Substitution trials on a nanobody against RQC P-site tRNA stabilizing factor

Target, RQC P-site tRNA stabilizing factor: MRLDKFMKVARLSKRRTVAKEALEAGRVLRAGHTLKPGYQVKSGDELEIHYARRIVTVRVLAVPERPGVRTDPATLYEVIAERAEDDLPPL

Starting nanobody (numbered sequentially, not by an antibody scheme): QVQLQESGGGLVQAGGSLRLSCAASGSIFSIISMGWYRQAPGKQREFVAISEFGVTEYAGSVKGRFTISRDNAKNTVYLQMNSLEPEDTAVYYCNVELLPPEYWGQGTQVTVSA

Folding the sequences together gives this model.
């Protein structure tokens, strides 16, 4: 599953188009490297997500095979770290 | 925990303007997105505008007329609504996401008369 779609399905972003724009701006990292919207998400991936005022690191627990299946988004990842951040500039 | 207080609704003539406000309190530091939705009588709630990752996005029907903004010092999100049309008549809801949960405001009525 593409990372931009996964972020929408997992509710790590409320809008897929916003997730794509954030990814293109380098707001999501894995092992210190920025990811692109087309990155294929795998279980066990640790994603560092730079929100406007908060940095959240999640571990991917599952990647759904079919969109629209009733899955609790909170079962798809776990939060493993978080810290405060100053407001990031508008994109 | 986040509490939301909406204000700024009312009655306005077509072509007029209103500014909605949604003040957040509590665990405001944990907020990852703030946005606006609306529900007209007999219709489903629909997306209006969102601010997330420092990005703003609008529904096509309001783009160019509505502007979302945020005052971080007041922990308040605004919806500036210009060139209002009768079709914009709805209850407007503030929405906030924390990963999880999400929170909804109580709703504020906007009525646009011809």
């Amino acid at each position: 599953m593409r990372l931009d779609k996964f972020m929408k399905v997992a509710r790590l972003s409320k809008r897929r188009t916003v997730a794509k724009e954030a990814l293109e701006a380098g707001r999501v990292l894995r092992a210190g490297h920025t990811l692109k919207p087309g990155y294929q998400v795998k279980s066990g991936d640790e994603l560092e997500i730079h929100y406007a005022r908060r940095i959240v690191t999640v571990r991917v627990l599952a990647v759904p095979e079919r969109p629209g299946v009733r899955t609790d988004p909170a079962t798809l990842y776990e939060v493993i770290a978080e810290r405060a951040e100053d407001d990031l500039p508008p994109l | 925990q986040v509490q939301l207080q909406e204000s700024g609704g009312g009655l306005v003539q077509a072509g007029g303007s209103l500014r909605l406000s949604c003040a957040a309190s509590g665990s405001i530091f944990s907020i990852i997105s703030m946005g606006w939705y609306r529900q007209a009588p007999g219709k489903q709630r629909e997306f209006v505008a969102i601010s997330e990752f420092g990005v703003t996005e609008y529904a096509g029907s309001v783009k160019g007329r509505f502007t979302i903004s945020r005052d971080n010092a007041k922990n308040t999100v605004y919806l500036q609504m210009n060139s209002l049309e009768p079709e914009d008549t709805a209850v407007y809801y503030c929405n906030v996401e924390l990963l999880p949960p999400e929170y909804w405001g109580q709703g504020t009525q906007v009525t646009v008369s011809a």

All structures and changes in binding were predicted computationally, and none was measured at the bench.

Trial 1. The E52Y variant was dropped, as it was predicted to bind far worse than the starting design. In the binder's CDR2, E52 had hydrogen-bonded to target S13 and the backbone of target K14 while resting against S13 and V18. With tyrosine there, the complex could not be modelled reliably. The ring was probably too bulky for a site where a carboxylate could accept hydrogen bonds from the target's loop.

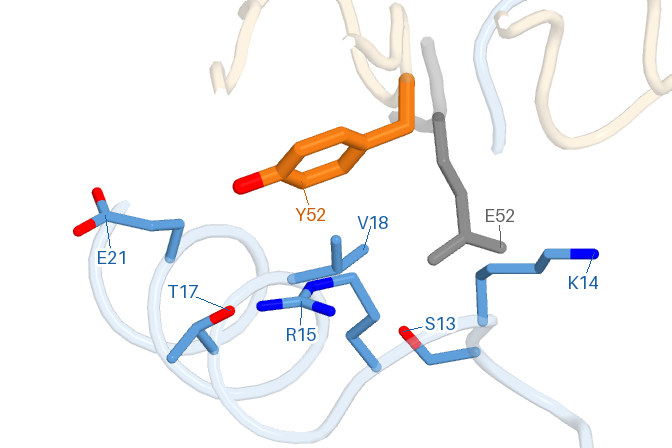
E52Y, with the old side chain in gray, the new one in orange and target residues, including S13, K14 and V18, in blue. These views use one predicted model apiece and draw its polar contacts as dashes; the text counts only contacts that most of the models share.

Trial 2. With F53L/G54M/E97D included, the binder was predicted to track the starting design closely, and the set was not kept. In CDR2, F53 had lain against target M7, A22, I49, H50 and Y51. Leucine kept only A22 and Y51 and lost the backbone hydrogen bond to target R27. Binder M54 reached target R27 and A52 but gave up glycine's backbone bond to target L91. In CDR3, D97 held the salt bridge to target K14 but not to R11. Gains and losses may have offset each other.

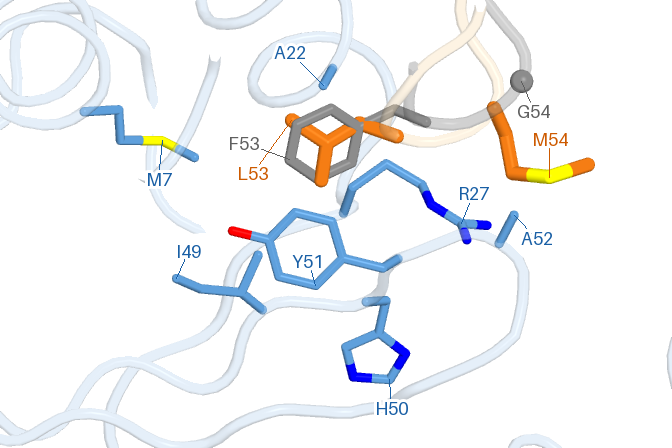
F53L and G54M near target M7, A22, R27, Y51 and A52.

Trial 3. After I32F/F53V/L98Q, the modelled interface was plausibly far less stable, so the starting design remained the current lead. Binder I32 in CDR1 had touched target Y51, as had binder F53, while L98 in CDR3 had only grazed target R54. No dependable arrangement of the complex emerged. Enlarging one neighbor of Y51 while shrinking another may have spoiled the fit, although no single substitution could be blamed.

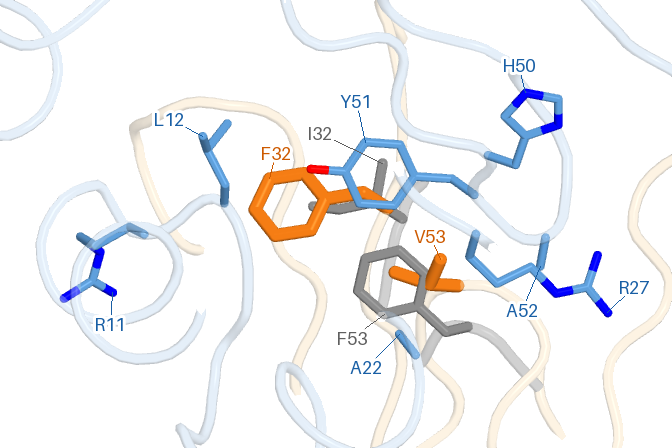
F53V and I32F beside target L12, A22, H50 and Y51.

Trial 4. In silico, the L99D variant's affinity declined steeply relative to the current lead, and it was discarded. L99 in CDR3 had sat against target L12, Y51 and V56, and the variant could not be placed on the target with confidence. A carboxylate is costly to strip of water, and this hydrophobic patch presumably offered little in return.

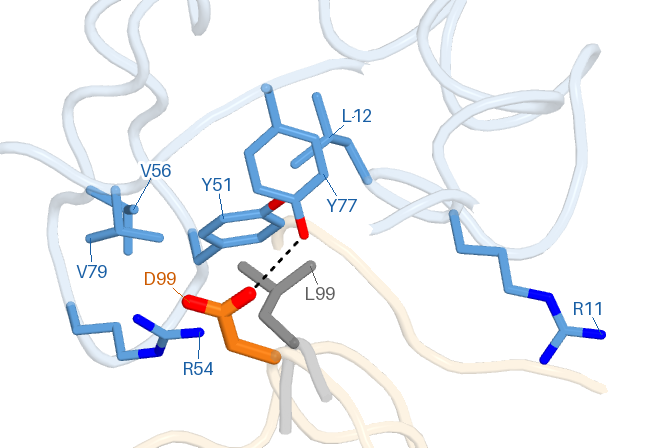
L99D among target L12, Y51, R54 and V56.

Trial 5. I32Y/F53L/L99F, placed in the current lead, seemed unfavorable to predicted binding and was set aside. Binder Y32 kept target Y51, reached L12 and hydrogen-bonded to the backbone of R11. Binder F99 had the same partners as leucine, while L53 again lost target M7, I49 and H50. The thinner packing at binder position 53 or the added aromatic bulk could have been responsible, though F53L had also been part of a neutral set in trial 2. A new hydrogen bond was no guarantee of improvement.

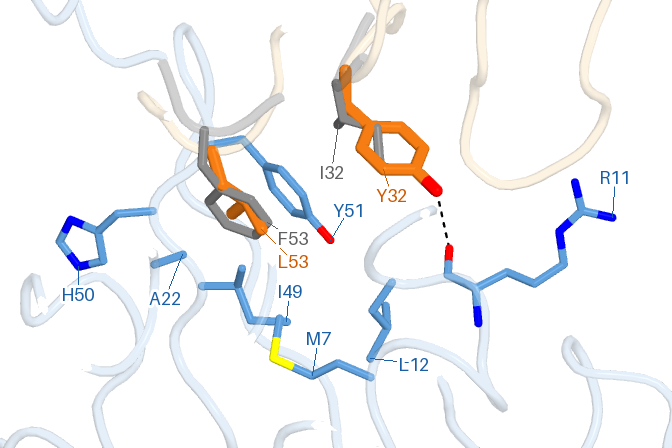
F53L and I32Y with target M7, R11, L12, A22 and Y51.

Trial 6. When the binder took on F29Y/F53W/N95G, its predicted engagement with the target was severely impaired, and the set was rejected. F29 in CDR1 had only brushed target R53 and R54, whereas N95 in CDR3 had hydrogen-bonded to target K14. The variant gave no trustworthy binding geometry. Glycine lacks asparagine's polar side chain, and tryptophan may have overfilled the phenylalanine site, but the effects could not be separated.

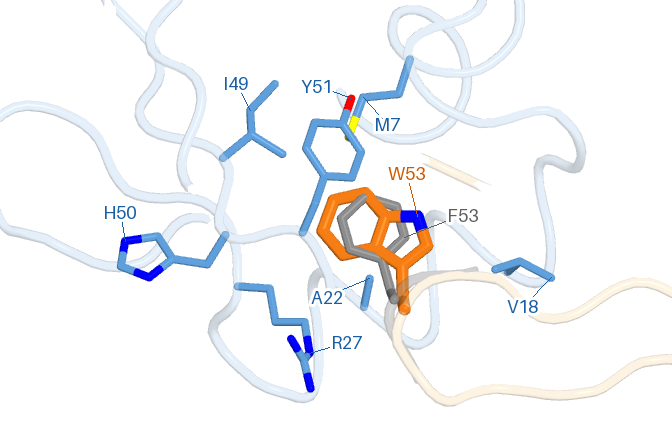
F53W amid target M7, A22, R27, I49, H50 and Y51.

Trial 7. The E57D variant was a keeper, predicted to bind the target better, and it became the current lead. Like glutamate, aspartate at this CDR2 position formed a salt bridge with target R15, hydrogen-bonded to T17 and touched V18. Nearby, binder I50 lost contact with target R15. These contacts did not explain the gain, though a shorter side chain may give up less freedom in holding the same partners.

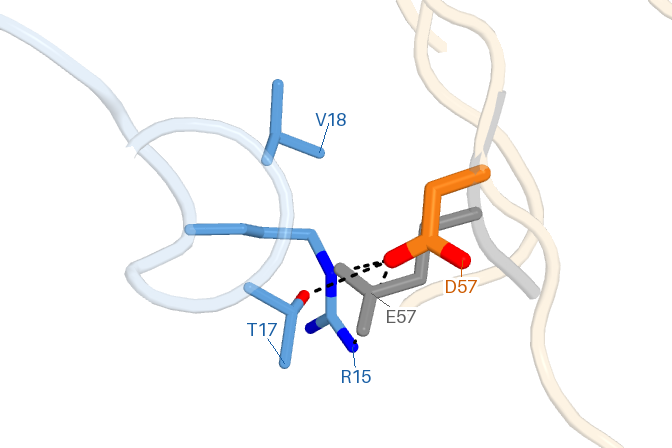
E57D next to target R15, T17 and V18.

Trial 8. With F53M included, the binder was expected to perform much like the current lead, so phenylalanine stayed. Methionine retained target M7, A22 and Y51 but lost I49, H50 and the backbone bond to R27, while binder V55 picked up target A22. A flexible hydrophobic chain apparently filled this site well enough without an aromatic ring.

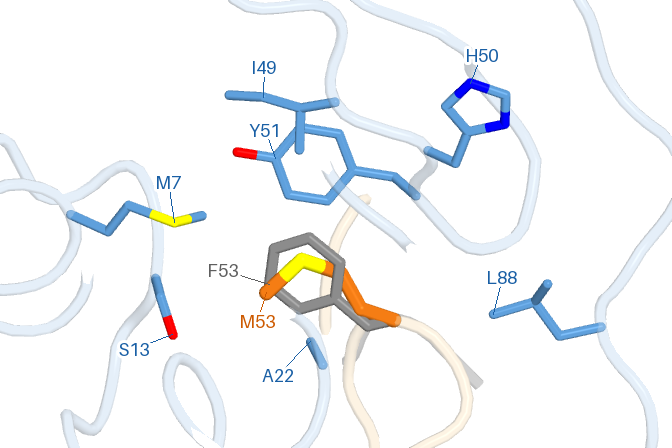
F53M with target M7, A22, I49, H50 and Y51.

Trial 9. The modelled interface after S30D was plausibly as stable as before, and the substitution was not carried forward. In the current lead, S30 of CDR1 made only marginal contact with target R54. Aspartate formed a backbone hydrogen bond to R54 but brought its negative charge close to target E82, so repulsion may have cancelled any benefit.

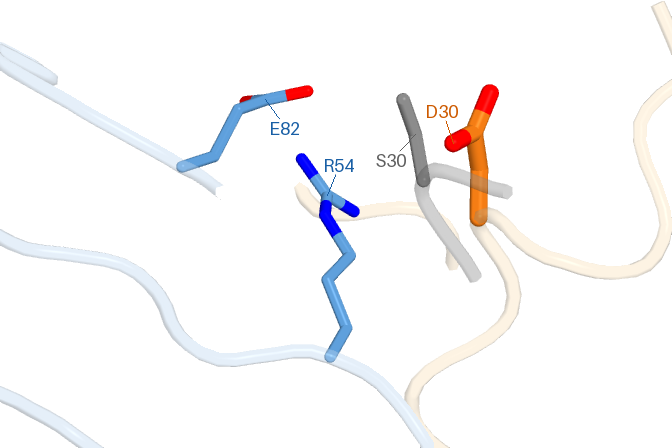
S30D alongside target R54 and E82.

Trial 10. The E97Q variant's computed affinity improved over the current lead, which it replaced, with E57D retained. By this point, binder E97 was salt-bridged only to target K14. Glutamine hydrogen-bonded to K14 instead and lay against both K14 and R11. Elsewhere, binder I32, I50 and E52 gained packing with target L12, R15 and K14, respectively, while binder V55 lost target E21. The neutral amide may have satisfied the lysine at a lower cost of burial, allowing a closer fit along the loop.

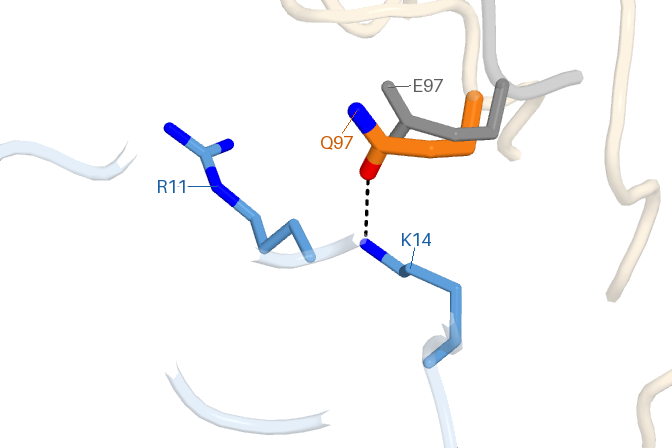
E97Q beside target R11 and K14.

Trial 11. Placed in the current lead, Q97F appeared unfavorable to binding in the prediction and was not adopted. Phenylalanine still lay against target R11 and K14 but could not supply glutamine's hydrogen bond. Binder I32 lost target L12, and binder E52 lost its packing against target K14 and a bond to the R15 backbone. The ring seemed to unsettle its neighbors as well as remove a polar contact.

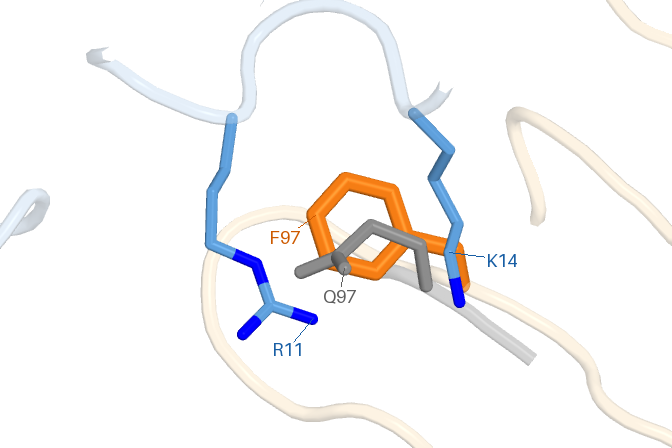
Q97F with target R11 and K14.

Trial 12. When the binder took on S30G, its predicted engagement with the target was preserved, and the current lead was left unchanged. Serine and glycine both merely skimmed target R54, which suggested that the serine side chain contributed little.

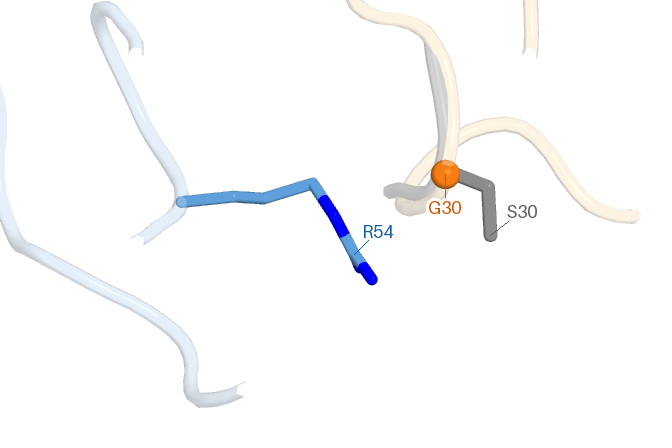
S30G near target R54.

Trial 13. The E52F variant was dropped, with far worse predicted binding than the current lead. Binder E52 had been hydrogen-bonding to target S13 and the backbone of K14 and R15, and phenylalanine yielded no convincing bound structure. Together with trial 1, this suggested that an aromatic ring, with or without a hydroxyl, could not replace the carboxylate against this loop.

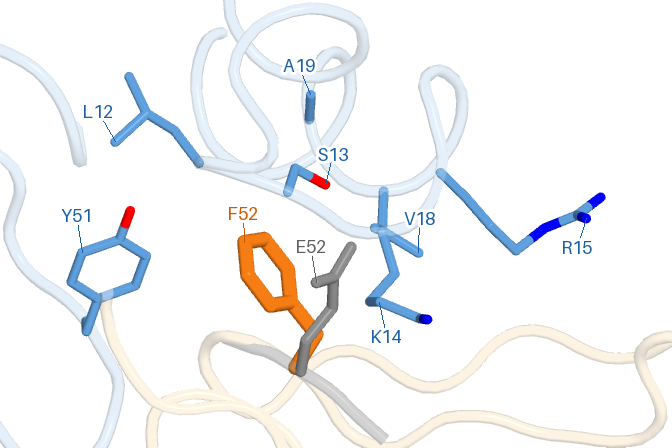
E52F among target S13, K14, R15 and V18.

Trial 14. With Q97I included, the binder was predicted to underperform the current lead by a wide margin, so glutamine stayed. Isoleucine touched target K14 but lost the hydrogen bond to it and the contact with R11. Binder N95 also lost its hydrogen bond to K14, while binder Y37 came against that lysine. As with Q97F, a nonpolar side chain probably left the target's charged amine short of polar partners.

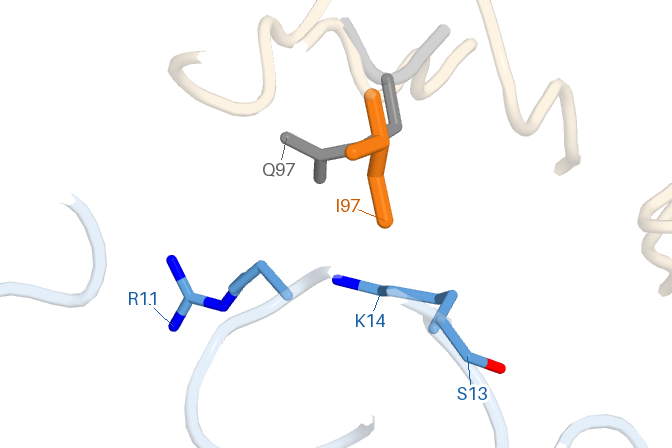
Q97I next to target R11, S13 and K14.

Trial 15. After D57N, the computed interface was plausibly much less stable, and aspartate was retained. Binder D57 had formed a salt bridge with target R15 and touched V18, whereas the variant's position on the target was uncertain. Asparagine is nearly the same size as aspartate, so the lost charge was the likely cause. An acid-to-amide change had helped at binder position 97, but the lesson did not transfer here.

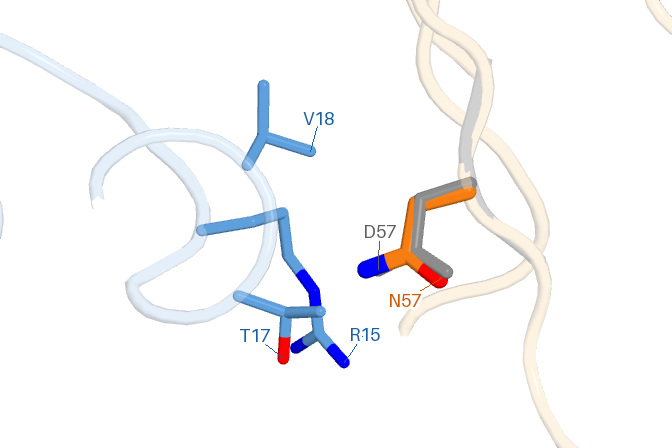
D57N, with the variant laid onto the earlier design's pose, beside target R15, T17 and V18.

Trial 16. In silico, the F29S/S30G/V55I variant's affinity improved over the current lead, and all three substitutions were kept. Binder S29 and G30 made backbone hydrogen bonds to target R54, which their predecessors had scarcely reached. In CDR2, I55 kept target V18 and exchanged L91 for E21 and A22. Smaller residues may have let CDR1 settle closer, and isoleucine's extra carbon may have fitted the target helix better. S30G alone had been neutral, so the gain probably needed at least one of the other substitutions, neither of which was tested alone.

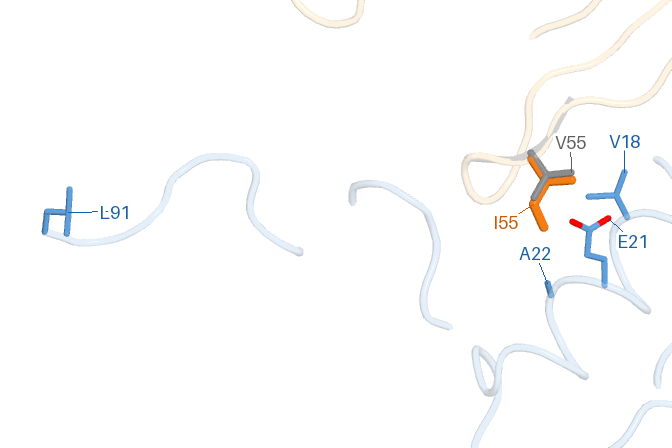
V55I with target V18, E21, A22 and L91.

The best design overall carried F29S/S30G/V55I/E57D/E97Q. Its interface was modelled with confidence, and it was predicted to bind far better than the starting nanobody.

Final sequence: QVQLQESGGGLVQAGGSLRLSCAASGSISGIISMGWYRQAPGKQREFVAISEFGITDYAGSVKGRFTISRDNAKNTVYLQMNSLEPEDTAVYYCNVQLLPPEYWGQGTQVTVSA

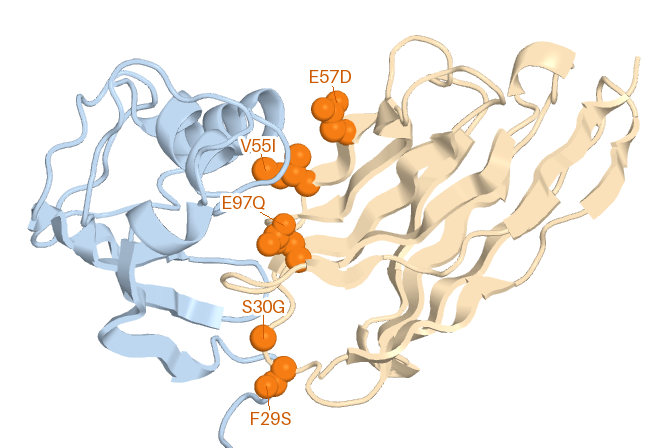
The whole final complex, with the target in pale blue, the binder in pale orange and the side chains that differ from the start as orange spheres.

The predictions favored a binder that met the target's basic R11–R15 loop with well-matched polar groups. This meant glutamate at binder position 52 for target S13 and the loop backbone, and an acid at 57, preferably aspartate, for target R15. At binder position 97 it meant glutamine, which joined binder N95 and E102 around target K14.

Beside that polar core, the predictions favored hydrophobic side chains: phenylalanine or methionine at binder position 53 against target M7, A22 and Y51, and leucine at 99 against target L12 and V56. Isoleucine at binder positions 32 and 55 and small residues at 29 and 30 suited the best design, although evidence of their benefit came only from combined substitutions. The changes to avoid in the binder were aromatic rings at 52, loss of the charge at 57, nonpolar side chains at 97 and an acid at 99.